Stepwise mutation of a helical minibinder against Q56419

The target was the protein with UniProt accession Q56419, or the portion of it given here: MEGRTLEEVQEEVFKRHGVLVPKKELEDLAKALEEAGLLLTEKVEARLKEEEEKLKRERPMRLAGLSYPEGEREARAFLEAFRASYPGEGEEARVLLMPHLEPSRVPEVYGAALAALEKTPPPERIYLVGVAHRPLKEKAAALPVPFQTPFGPALPDLPALQALDALLPFELFNTPLAFREEHSLELPLFFLKGRFPEARVLPLLVARRSPELGEALKVVLRDFPGLLVLAVDLSHVGPRFGDTPLTRTLAEEARRRDLGFLERLAEGEPEAALAFLGANPTRIDGVEVVASLLPLLRERKGKVLAHRLDLEAPTLSAVGAGTLVL

Its site combined a helical region near the N terminus, rich in leucine, valine and glutamate, with loops from later in the chain that carried several arginines and prolines. Every structure and every effect described below was computed, and nothing was measured in the laboratory.

The starting design was a minibinder of 104 residues in four helices: DMEEKIRELAEKLAKLAQELAELVAQGADPEEIEKKMEEFIRVVLELYELTKEMNNPEAEYWLEMTIELVWEFLDAFMEGNVEDAVEMLMYIAEAAAFLAEELS

Predicted starting complex, target first:
């Protein structure tokens, strides 16, 4: 089964590029830029440097008014609506796997996470582990600053973060800009902060498999107990992800793959879950998070609370999302 | 051998992303930008096809990140958002450089 041909993708790019940017507008833009100077690259670099300096003090909301409401009252109503979209009861979580996909596309999956949080004693801190969507120089990173939310700032657990940094063979606080627009932290954090307003947070990103991170976190969690949250999505299938167009058979296979993966995690067998994925482990968003955190997942039994394969009809593509408690 | 080809393409992509960023930032002639864009996209597609046959999760991670950034770049460029387009090209250059380093 073949994905899009090279020629088909080339034709799409030419169509988009040539048709959607009229020649006159390009000429006007070129003239304006020439007059403004050859410093646009330097302006972008200066802006990024300025934003990096701001991120050393706090991480502002980027998705308020887009993915969730900006105002606190509206945000609380939003949480209640999402909880109501999941009719089941949760279970206490020591480890919670939840999505970072746009909440409105998988409301009952986020509702299941809220149901689990209802059964979970308020933790002193939350280890929030997302997936880096911008390059990191190291395998993982953290940003030890307040993350703004409609419910107030989520404060960092500095002692736990410093203990983690001290155990790693690389500097943990290495790429502030990677956090600027990172929805895999911001979207789950909205739900977590809304439910646990007093918990401190360790905002972590994984770029590549880091066994060192998992071993270090196992040590840190003994001294600094808390809730571990894996903010990951599941199968990514279809042309948007460099794959063949989605068919009913491929969607069924993706759903089975997601559930088989989650069920093996729920049995306390994370290595078996990874082996179950076989030759295509990278088609599950966040496989690097699971692979990094094996010491924290072994022998923890739990339950899959929800799953949805979210279909994107225009792109013939889909993304899986699930909620798992351990 | 296969990895060497992939590494060379990744290095070429990093350079192309930087060159394209400069052309876009300078407001170069639209035909020059279009020609460089064609070469850039061709290399992205060739690289993607080659690494799908390689069982290296680290390299696949960097490639998948590169592909996503390419789509974000194209969306920004087509919307006329020059500043975001240049920013995405800088990230693409970085991701491609990491891919090449992984295969060194």
């Amino acid at each position: 089964m073949e994905g899009r041909t090279l020629e088909e993708v080339q034709e799409e790019v030419f169509k988009r590029h040539g048709v959607l940017v009229p020649k006159k507008e390009l000429e006007d833009l070129a003239k304006a830029l020439e007059e403004a100077g050859l410093l646009l690259t330097e302006k972008v670099e200066a802006r990024l440097k300025e934003e990096e300096e701001k991120l050393k003090r706090e991480r502002p909301m980027r998705l308020a008014g887009l993915s969730y409401p900006e105002g606190e009252r509206e945000a609380r109503a939003f949480l209640e609506a999402f909880r109501a979209s999941y009719p089941g009861e949760g279970e206490e979580a020591r480890v919670l796997l939840m999505p970072h996909l746009e909440p409105s596309r998988v409301p009952e999956v986020y509702g299941a996470a809220l149901a689990a949080l209802e059964k979970t004693p308020p933790p002193e801190r939350i280890y929030l582990v997302g997936v880096a969507h911008r390059p990191l120089k190291e395998k993982a990173a953290a940003l030890p600053v307040p993350f703004q939310t409609p419910f107030g700032p989520a404060l960092p657990d500095l002692p736990a973060l410093q203990a983690l940094d001290a155990l790693l063979p690389f500097e943990l606080f290495n790429t502030p800009l990677a956090f600027r627009e990172e929805h895999s932290l911001e979207l789950p954090l909205f739900f977590l902060k809304g439910r646990f307003p007093e918990a401190r947070v360790l905002p972590l990103l994984v770029a590549r498999r880091s066994p060192e991170l998992g071993e270090a976190l196992k040590v840190v969690l003994r001294d600094f107990p808390g809730l571990l949250v894996l903010a990951v999505d599941l199968s990514h299938v279809g042309p948007r992800f460099g794959d063949t167009p989605l068919t009913r058979t491929l969607a069924e296979e993706a759903r089975r793959r997601d559930l088989g993966f989650l069920e093996r995690l729920a049995e306390g067998e994370p290595e078996a879950a990874l082996a179950f994925l076989g030759a295509n482990p990278t088609r599950i968003d966040g496989v690097e998070v699971v692979a990094s955190l094996l010491p924290l997942l072994r022998e923890r039994k739990g339950k899959v609370l929800a799953h949805r394969l979210d279909l994107e009809a225009p792109t013939l593509s889909a993304v899986g999302a699930g909620t798992l408690v351990l | 051998d296969m990895e060497e080809k992939i590494r060379e393409l990744a290095e070429k992509l990093a350079k192309l992303a930087q060159e394209l960023a400069e052309l876009v930032a300078q407001g170069a002639d639209p035909e020059e930008i279009e020609k460089k864009m064609e070469e850039f996209i061709r290399v992205v597609l060739e690289l993607y096809e080659l690494t799908k046959e390689m069982n290296n999760p680290e390299a696949e991670y960097w490639l998948e990140m590169t592909i996503e950034l390419v789509w974000e770049f194209l969306d920004a460029f087509m919307e006329g958002n020059v500043e975001d387009a240049v920013e995405m090209l800088m990230y693409i250059a970085e991701a491609a450089a990491f891919l090449a380093e992984e295969l060194s």

Each candidate was made from the best design so far, termed the template, and compared with it. All mutations were in the binder.

The first candidate combined Arg42 to Lys in helix 2 with Glu64 to Gln in helix 3, and was predicted to be neutral. One mutation kept a positive charge and the other removed a negative one. Neither this candidate nor the starting design could be placed reliably on the target, so there were no contacts to interpret, and the starting design remained the template.

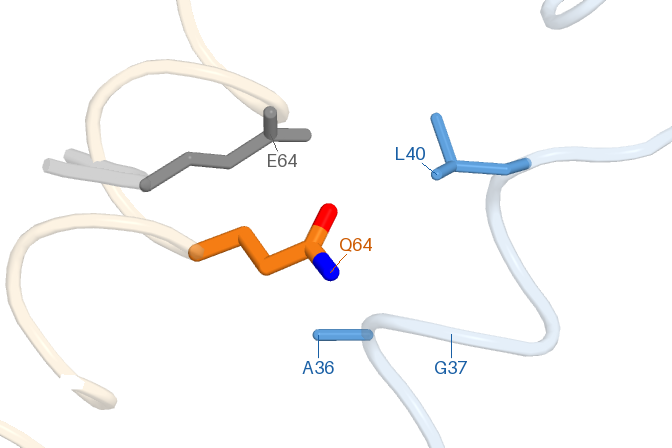
Glu64 to Gln near target Ala36, Gly37 and Leu40, with the old binder laid onto the new pose, the old side chain in gray, the new one in orange and target residues in blue. The close-ups each come from a single predicted structure, whose polar contacts are dashed; only those that persist from model to model count as bonds in the text.

Pairing Glu64 to Gln with Leu74 to Met, also in helix 3, brought no predicted change. Methionine offered a more flexible hydrophobic side chain than leucine, but the binder still had no well-defined position on the target. Neither mutation was kept.

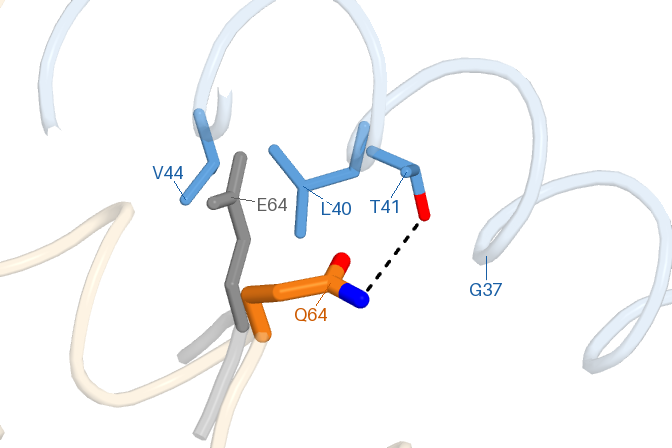
Glu64 to Gln beside target Gly37, Leu40, Thr41 and Val44, with the old binder superimposed on the new pose.

Val24 to Ala in helix 1, together with Glu34 to Lys in helix 2, was predicted to strengthen binding. A credible pose emerged, in which binder Ala24 rested against target Leu33 and binder Lys34 grazed target Ala30. The smaller alanine may have let the helices approach, and the charge reversal may have suited a target helix bearing Glu27, Asp28 and Glu34. Their contributions could not be separated, and both passed into the new template.

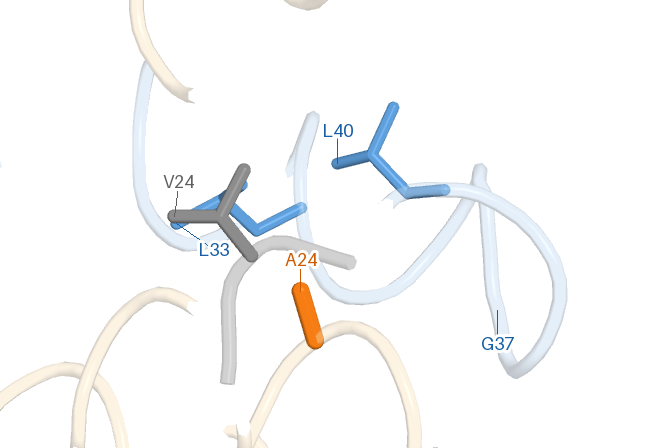
Val24 to Ala among target Leu33, Gly37 and Leu40, with the old binder superimposed on the new pose.

Met65 to Phe, in helix 3, was predicted to be neutral. The methionine had lain along the target loop of His133, Arg134 and Pro135. With phenylalanine the pose became uncertain, so it was unclear whether a rigid ring could fit where the flexible chain had been. The template kept Met65.

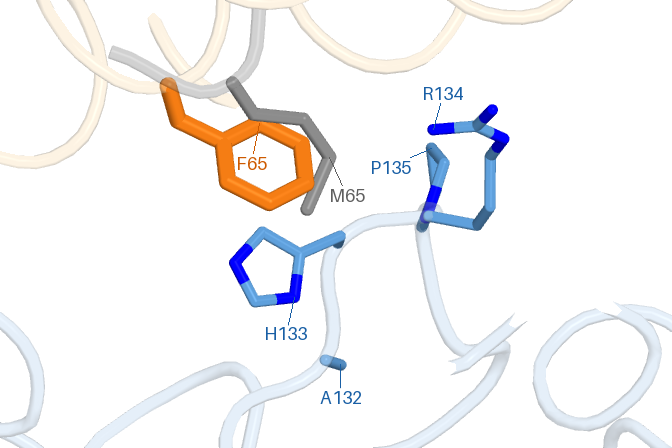
Met65 to Phe beside target Ala132, His133, Arg134 and Pro135.

The next candidate carried Ala25 to Gly in helix 1 with Leu74 to Met and Met78 to Arg in helix 3, and gave a large predicted gain. Binder Ala25 had leaned on target Thr41, whereas Gly25 formed a hydrogen bond from its own backbone to that of target Leu39. Binder Leu74 had only brushed target Val21, while Met74 settled against target Glu25 and Leu29. At position 78, a marginal contact with target Glu25 became a salt bridge.

Elsewhere, binder Arg42 and Glu46 picked up packing around target Thr5, Leu6 and Val9, although binder Tyr61 and Val82 left target Glu288 and Leu40, respectively. Closer backbone approach, fuller packing and a complementary charge were all plausible causes, but none was tested alone. This candidate became the template.

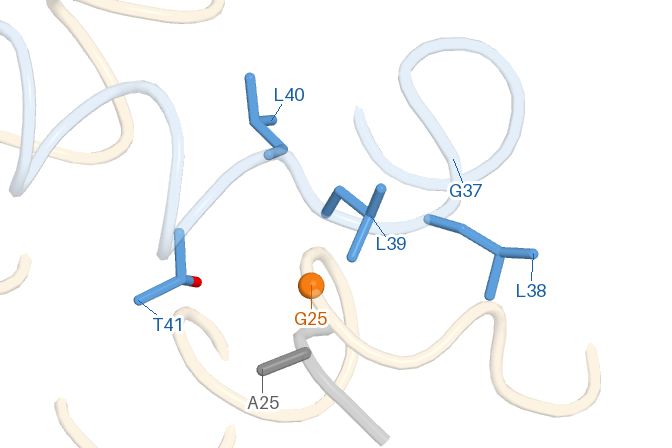
Ala25 to Gly alongside the target segment from Gly37 to Thr41.

Ala24 to Gln with Arg42 to Gly was predicted to be strongly deleterious. Binder Ala24 had sat lightly among target Leu33, Gly37, Leu38 and Leu40, and the longer glutamine lay against Leu38. Binder Arg42 had hydrogen bonded to the backbone of target Arg4 and covered Thr5 and Leu6, whereas glycine scarcely reached target Met1 and Val9. Binder Met37, Ile41 and Leu45 also lost hydrophobic contacts, despite new ones made by Leu23. Glutamine may have displaced helix 1, or glycine may have loosened helix 2 by removing a side chain and adding flexibility. Both were discarded.

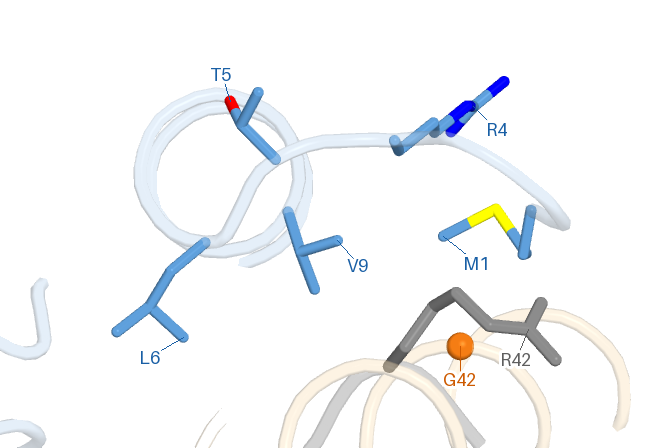
Arg42 to Gly near target Met1, Arg4, Thr5, Leu6 and Val9.

Met37 to Leu, alone in helix 2, produced a predicted loss. Leucine preserved the contact with target Leu29 and added Ala30, but binder Ile33, Ile41 and Trp62 lost their packing against target Ala30, Val21 and Arg208, respectively. The branched side chain perhaps altered how the helix was seated, so that a local contact came at the expense of others. Methionine was retained.

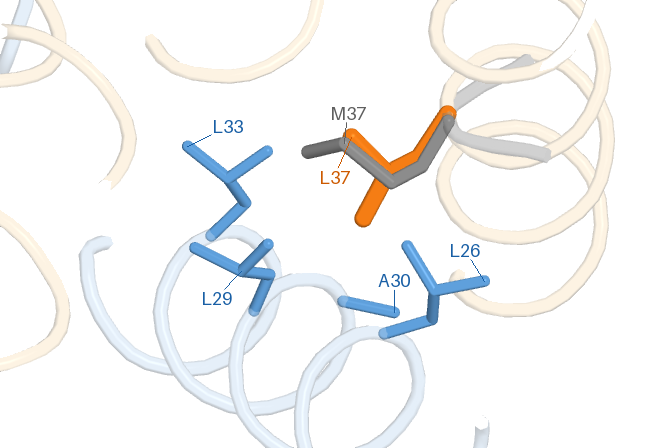
Met37 to Leu facing target Leu26, Leu29, Ala30 and Leu33.

Glu60 to Asp in helix 3, with Met88 to Leu and Phe98 to Arg in helix 4, was predicted to be deleterious, though with some doubt. Position 60 had no consistent partner in either form, and binder Leu88 kept only a trace of the methionine's packing against target Arg134. Binder Phe98 had skimmed target Pro135; Arg98 hydrogen bonded to the backbone of target Leu136 but came near target Arg208. Repulsion between the arginines, or packing lost at position 88 and at binder Leu45 and Met90, may have outweighed that bond. The template was unchanged.

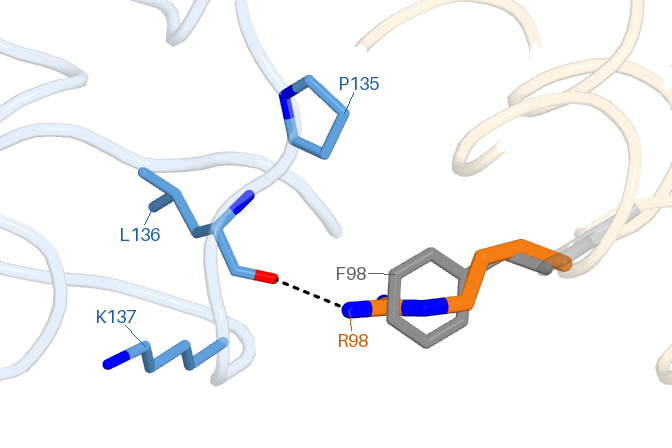
Phe98 to Arg beside target Pro135, Leu136 and Lys137.

For Ser104 to Asp, at the binder's C terminus, the prediction was a probable loss. Neither residue made lasting contact with the target, so local contacts did not explain the result. Farther away, some packing was gained, while the salt bridge between binder Lys52 and target Asp243 was among the contacts lost. Ser104 stayed.

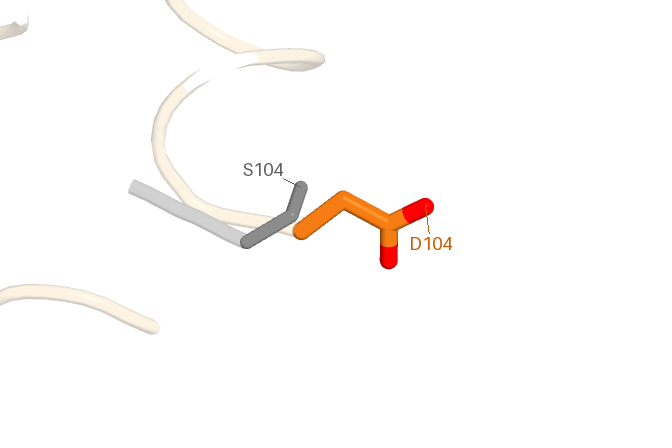
Ser104 to Asp, with no target residue close enough to be drawn.

Glu64 to Ser was predicted to be beneficial. The glutamate had both packed against target Arg283 and formed a salt bridge with it, and serine kept only the packing. The contacts therefore did not account for the gain. One possibility was that the salt bridge had not repaid the cost of drawing a charged group out of water. Ser64 entered the template.

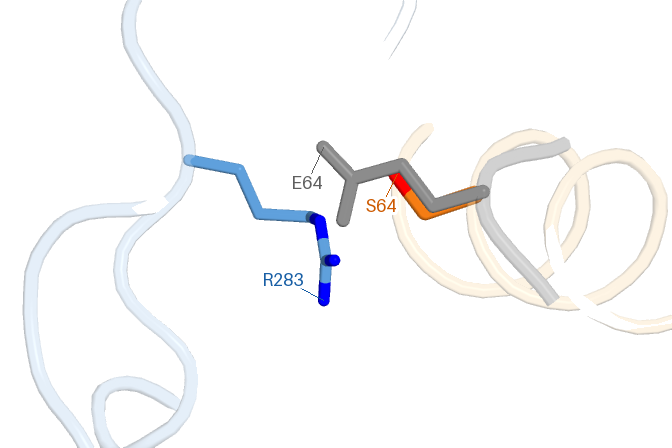
Glu64 to Ser next to target Arg283.

Thr51 to Asp in helix 2, combined with Phe98 to Arg, left predicted binding about the same. Binder Thr51 had rested on target Gly242, and aspartate found no regular partner. Unlike the phenylalanine in this template, binder Arg98 engaged the target, again bonding to the backbone of Leu136 close to the positive charge of Arg208. Favorable and unfavorable changes may have cancelled, and neither mutation was adopted.

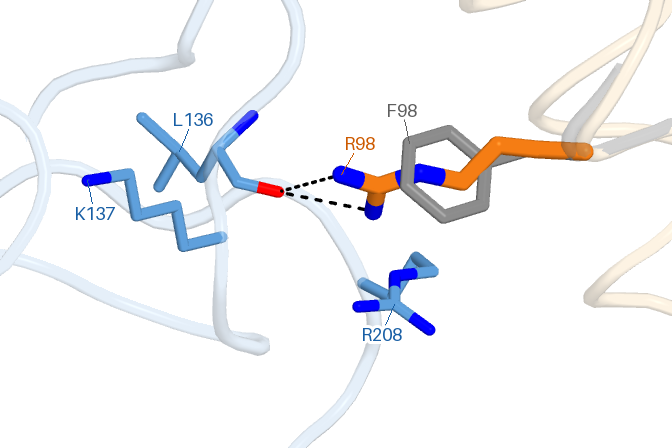
Phe98 to Arg near target Leu136, Lys137 and Arg208.

Ser64 to Gln was predicted to be neutral. Glutamine gave up the packing against target Arg283 and made only glancing contact with target Phe241. Its parity with serine suggested that the earlier gain owed more to removing the negative charge than to shortening the side chain. Gln64 had not helped the first two candidates, but those had lacked a defined interface in which it could matter. The template kept serine.

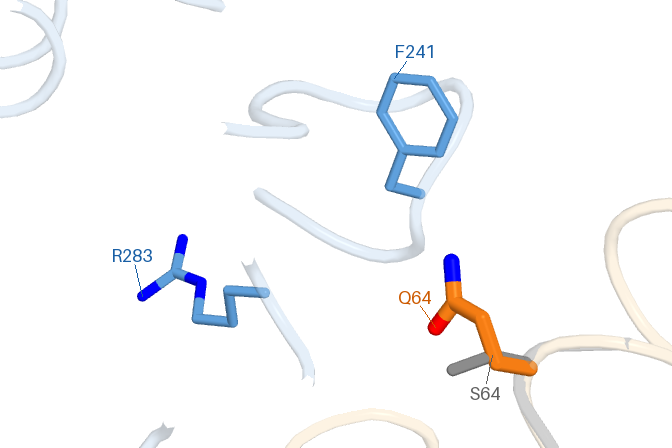
Ser64 to Gln near target Phe241 and Arg283.

A candidate bearing Met37 to Leu and Lys52 to Arg in helix 2, along with Met65 to Leu, showed neither a predicted gain nor a loss. Binder Leu37 reached target Leu26 and Ala30 as well as Leu29. Binder Arg52 preserved the lysine's salt bridge with target Asp243 and added a hydrogen bond to the backbone of target His236, but approached the like charge of target Arg283. Binder Leu65 held target His133 and Pro135 while losing Arg134. Since Leu37 alone had been a predicted loss, the accompanying mutations or the newer Ser64 background may have compensated. The template was not replaced.

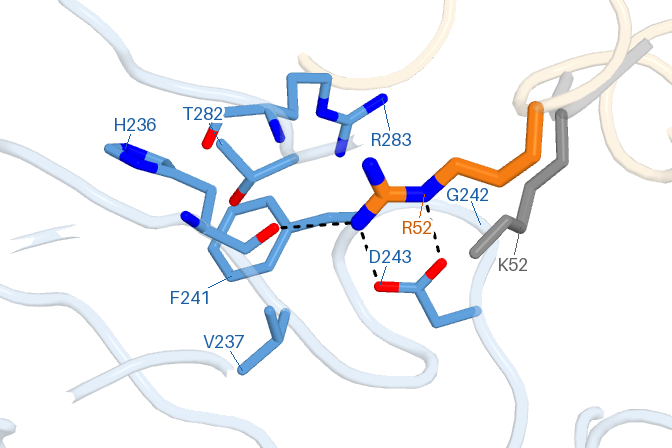
Lys52 to Arg among target residues including His236, Phe241, Asp243 and Arg283.

Ile33 to Leu in helix 2, with Phe98 to Arg, was predicted to weaken binding. The new leucine kept the isoleucine's contacts with target Ala30 and Glu34 and added target Leu33, while binder Arg98 repeated its backbone bond to target Leu136 near Arg208. Binder Glu102 gained a salt bridge with target Arg208, but those from binder Lys34 to target Glu27 and binder Lys52 to target Asp243 disappeared. These losses may have mattered, although neither mutation could be singled out. Both were rejected.

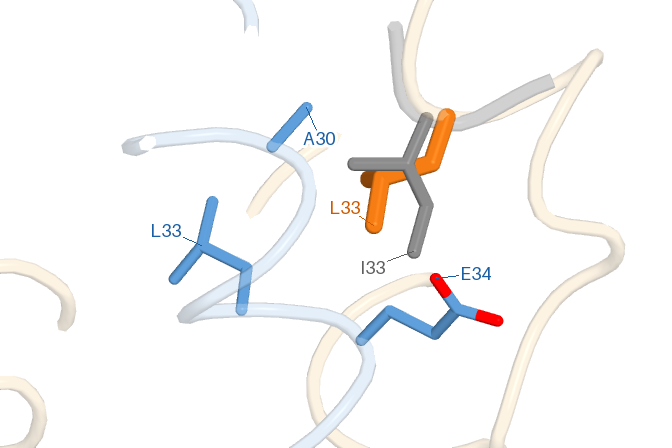
Binder Ile33 to Leu facing target Ala30, Leu33 and Glu34.

The best design overall was thus the template established by Glu64 to Ser, which also carried Val24 to Ala, Ala25 to Gly, Glu34 to Lys, Leu74 to Met and Met78 to Arg. It had a confidently modelled interface and represented a large predicted gain over the start. Its sequence was: DMEEKIRELAEKLAKLAQELAELAGQGADPEEIKKKMEEFIRVVLELYELTKEMNNPEAEYWLSMTIELVWEFMDAFREGNVEDAVEMLMYIAEAAAFLAEELS

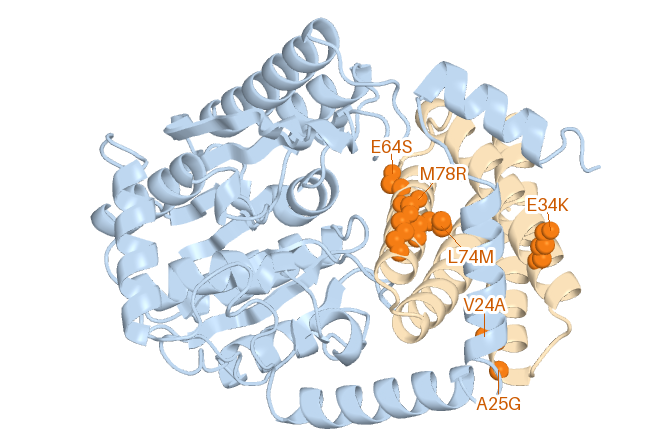
The whole final complex, with the target in pale blue, the binder in pale orange and side chains that differ from the start as orange spheres.

Taken together, the predictions favored a binder that laid hydrophobic side chains along the target's N-terminal helices. Binder Met37, Phe73 and Phe77 gathered around target Leu29, binder Ile41 and Leu45 covered target Leu6, Val9, Val13 and Val21, and binder Val86 and Met90 met target Val44. On the loops, binder Trp62, Met65 and Tyr91 surrounded target Pro135, while binder Tyr48 and Trp71 hydrogen bonded to the backbones of target Pro239 and Arg240. Most of these positions were never varied, so their roles rested on the modelled structure alone.

Around that surface, the predictions favored small residues at binder positions 24 and 25, methionine at 74 and positive charges at 34 and 78 opposite target Glu27 and Glu25, all introduced in combinations, together with an uncharged polar residue at 64. The best design also paired a positive residue at 52 with target Asp243, and acidic residues at 72, 75, 83, 84 and 87 with target Arg134, Arg240, Lys43, Arg47 and Arg180. The predictions argued against glutamine at 24 combined with glycine at 42, against leucine at 37 on its own and, less firmly, against aspartate at 104. No candidate with arginine at 98, near target Arg208, improved on its template, and pairing it with leucine at 33 was a predicted loss.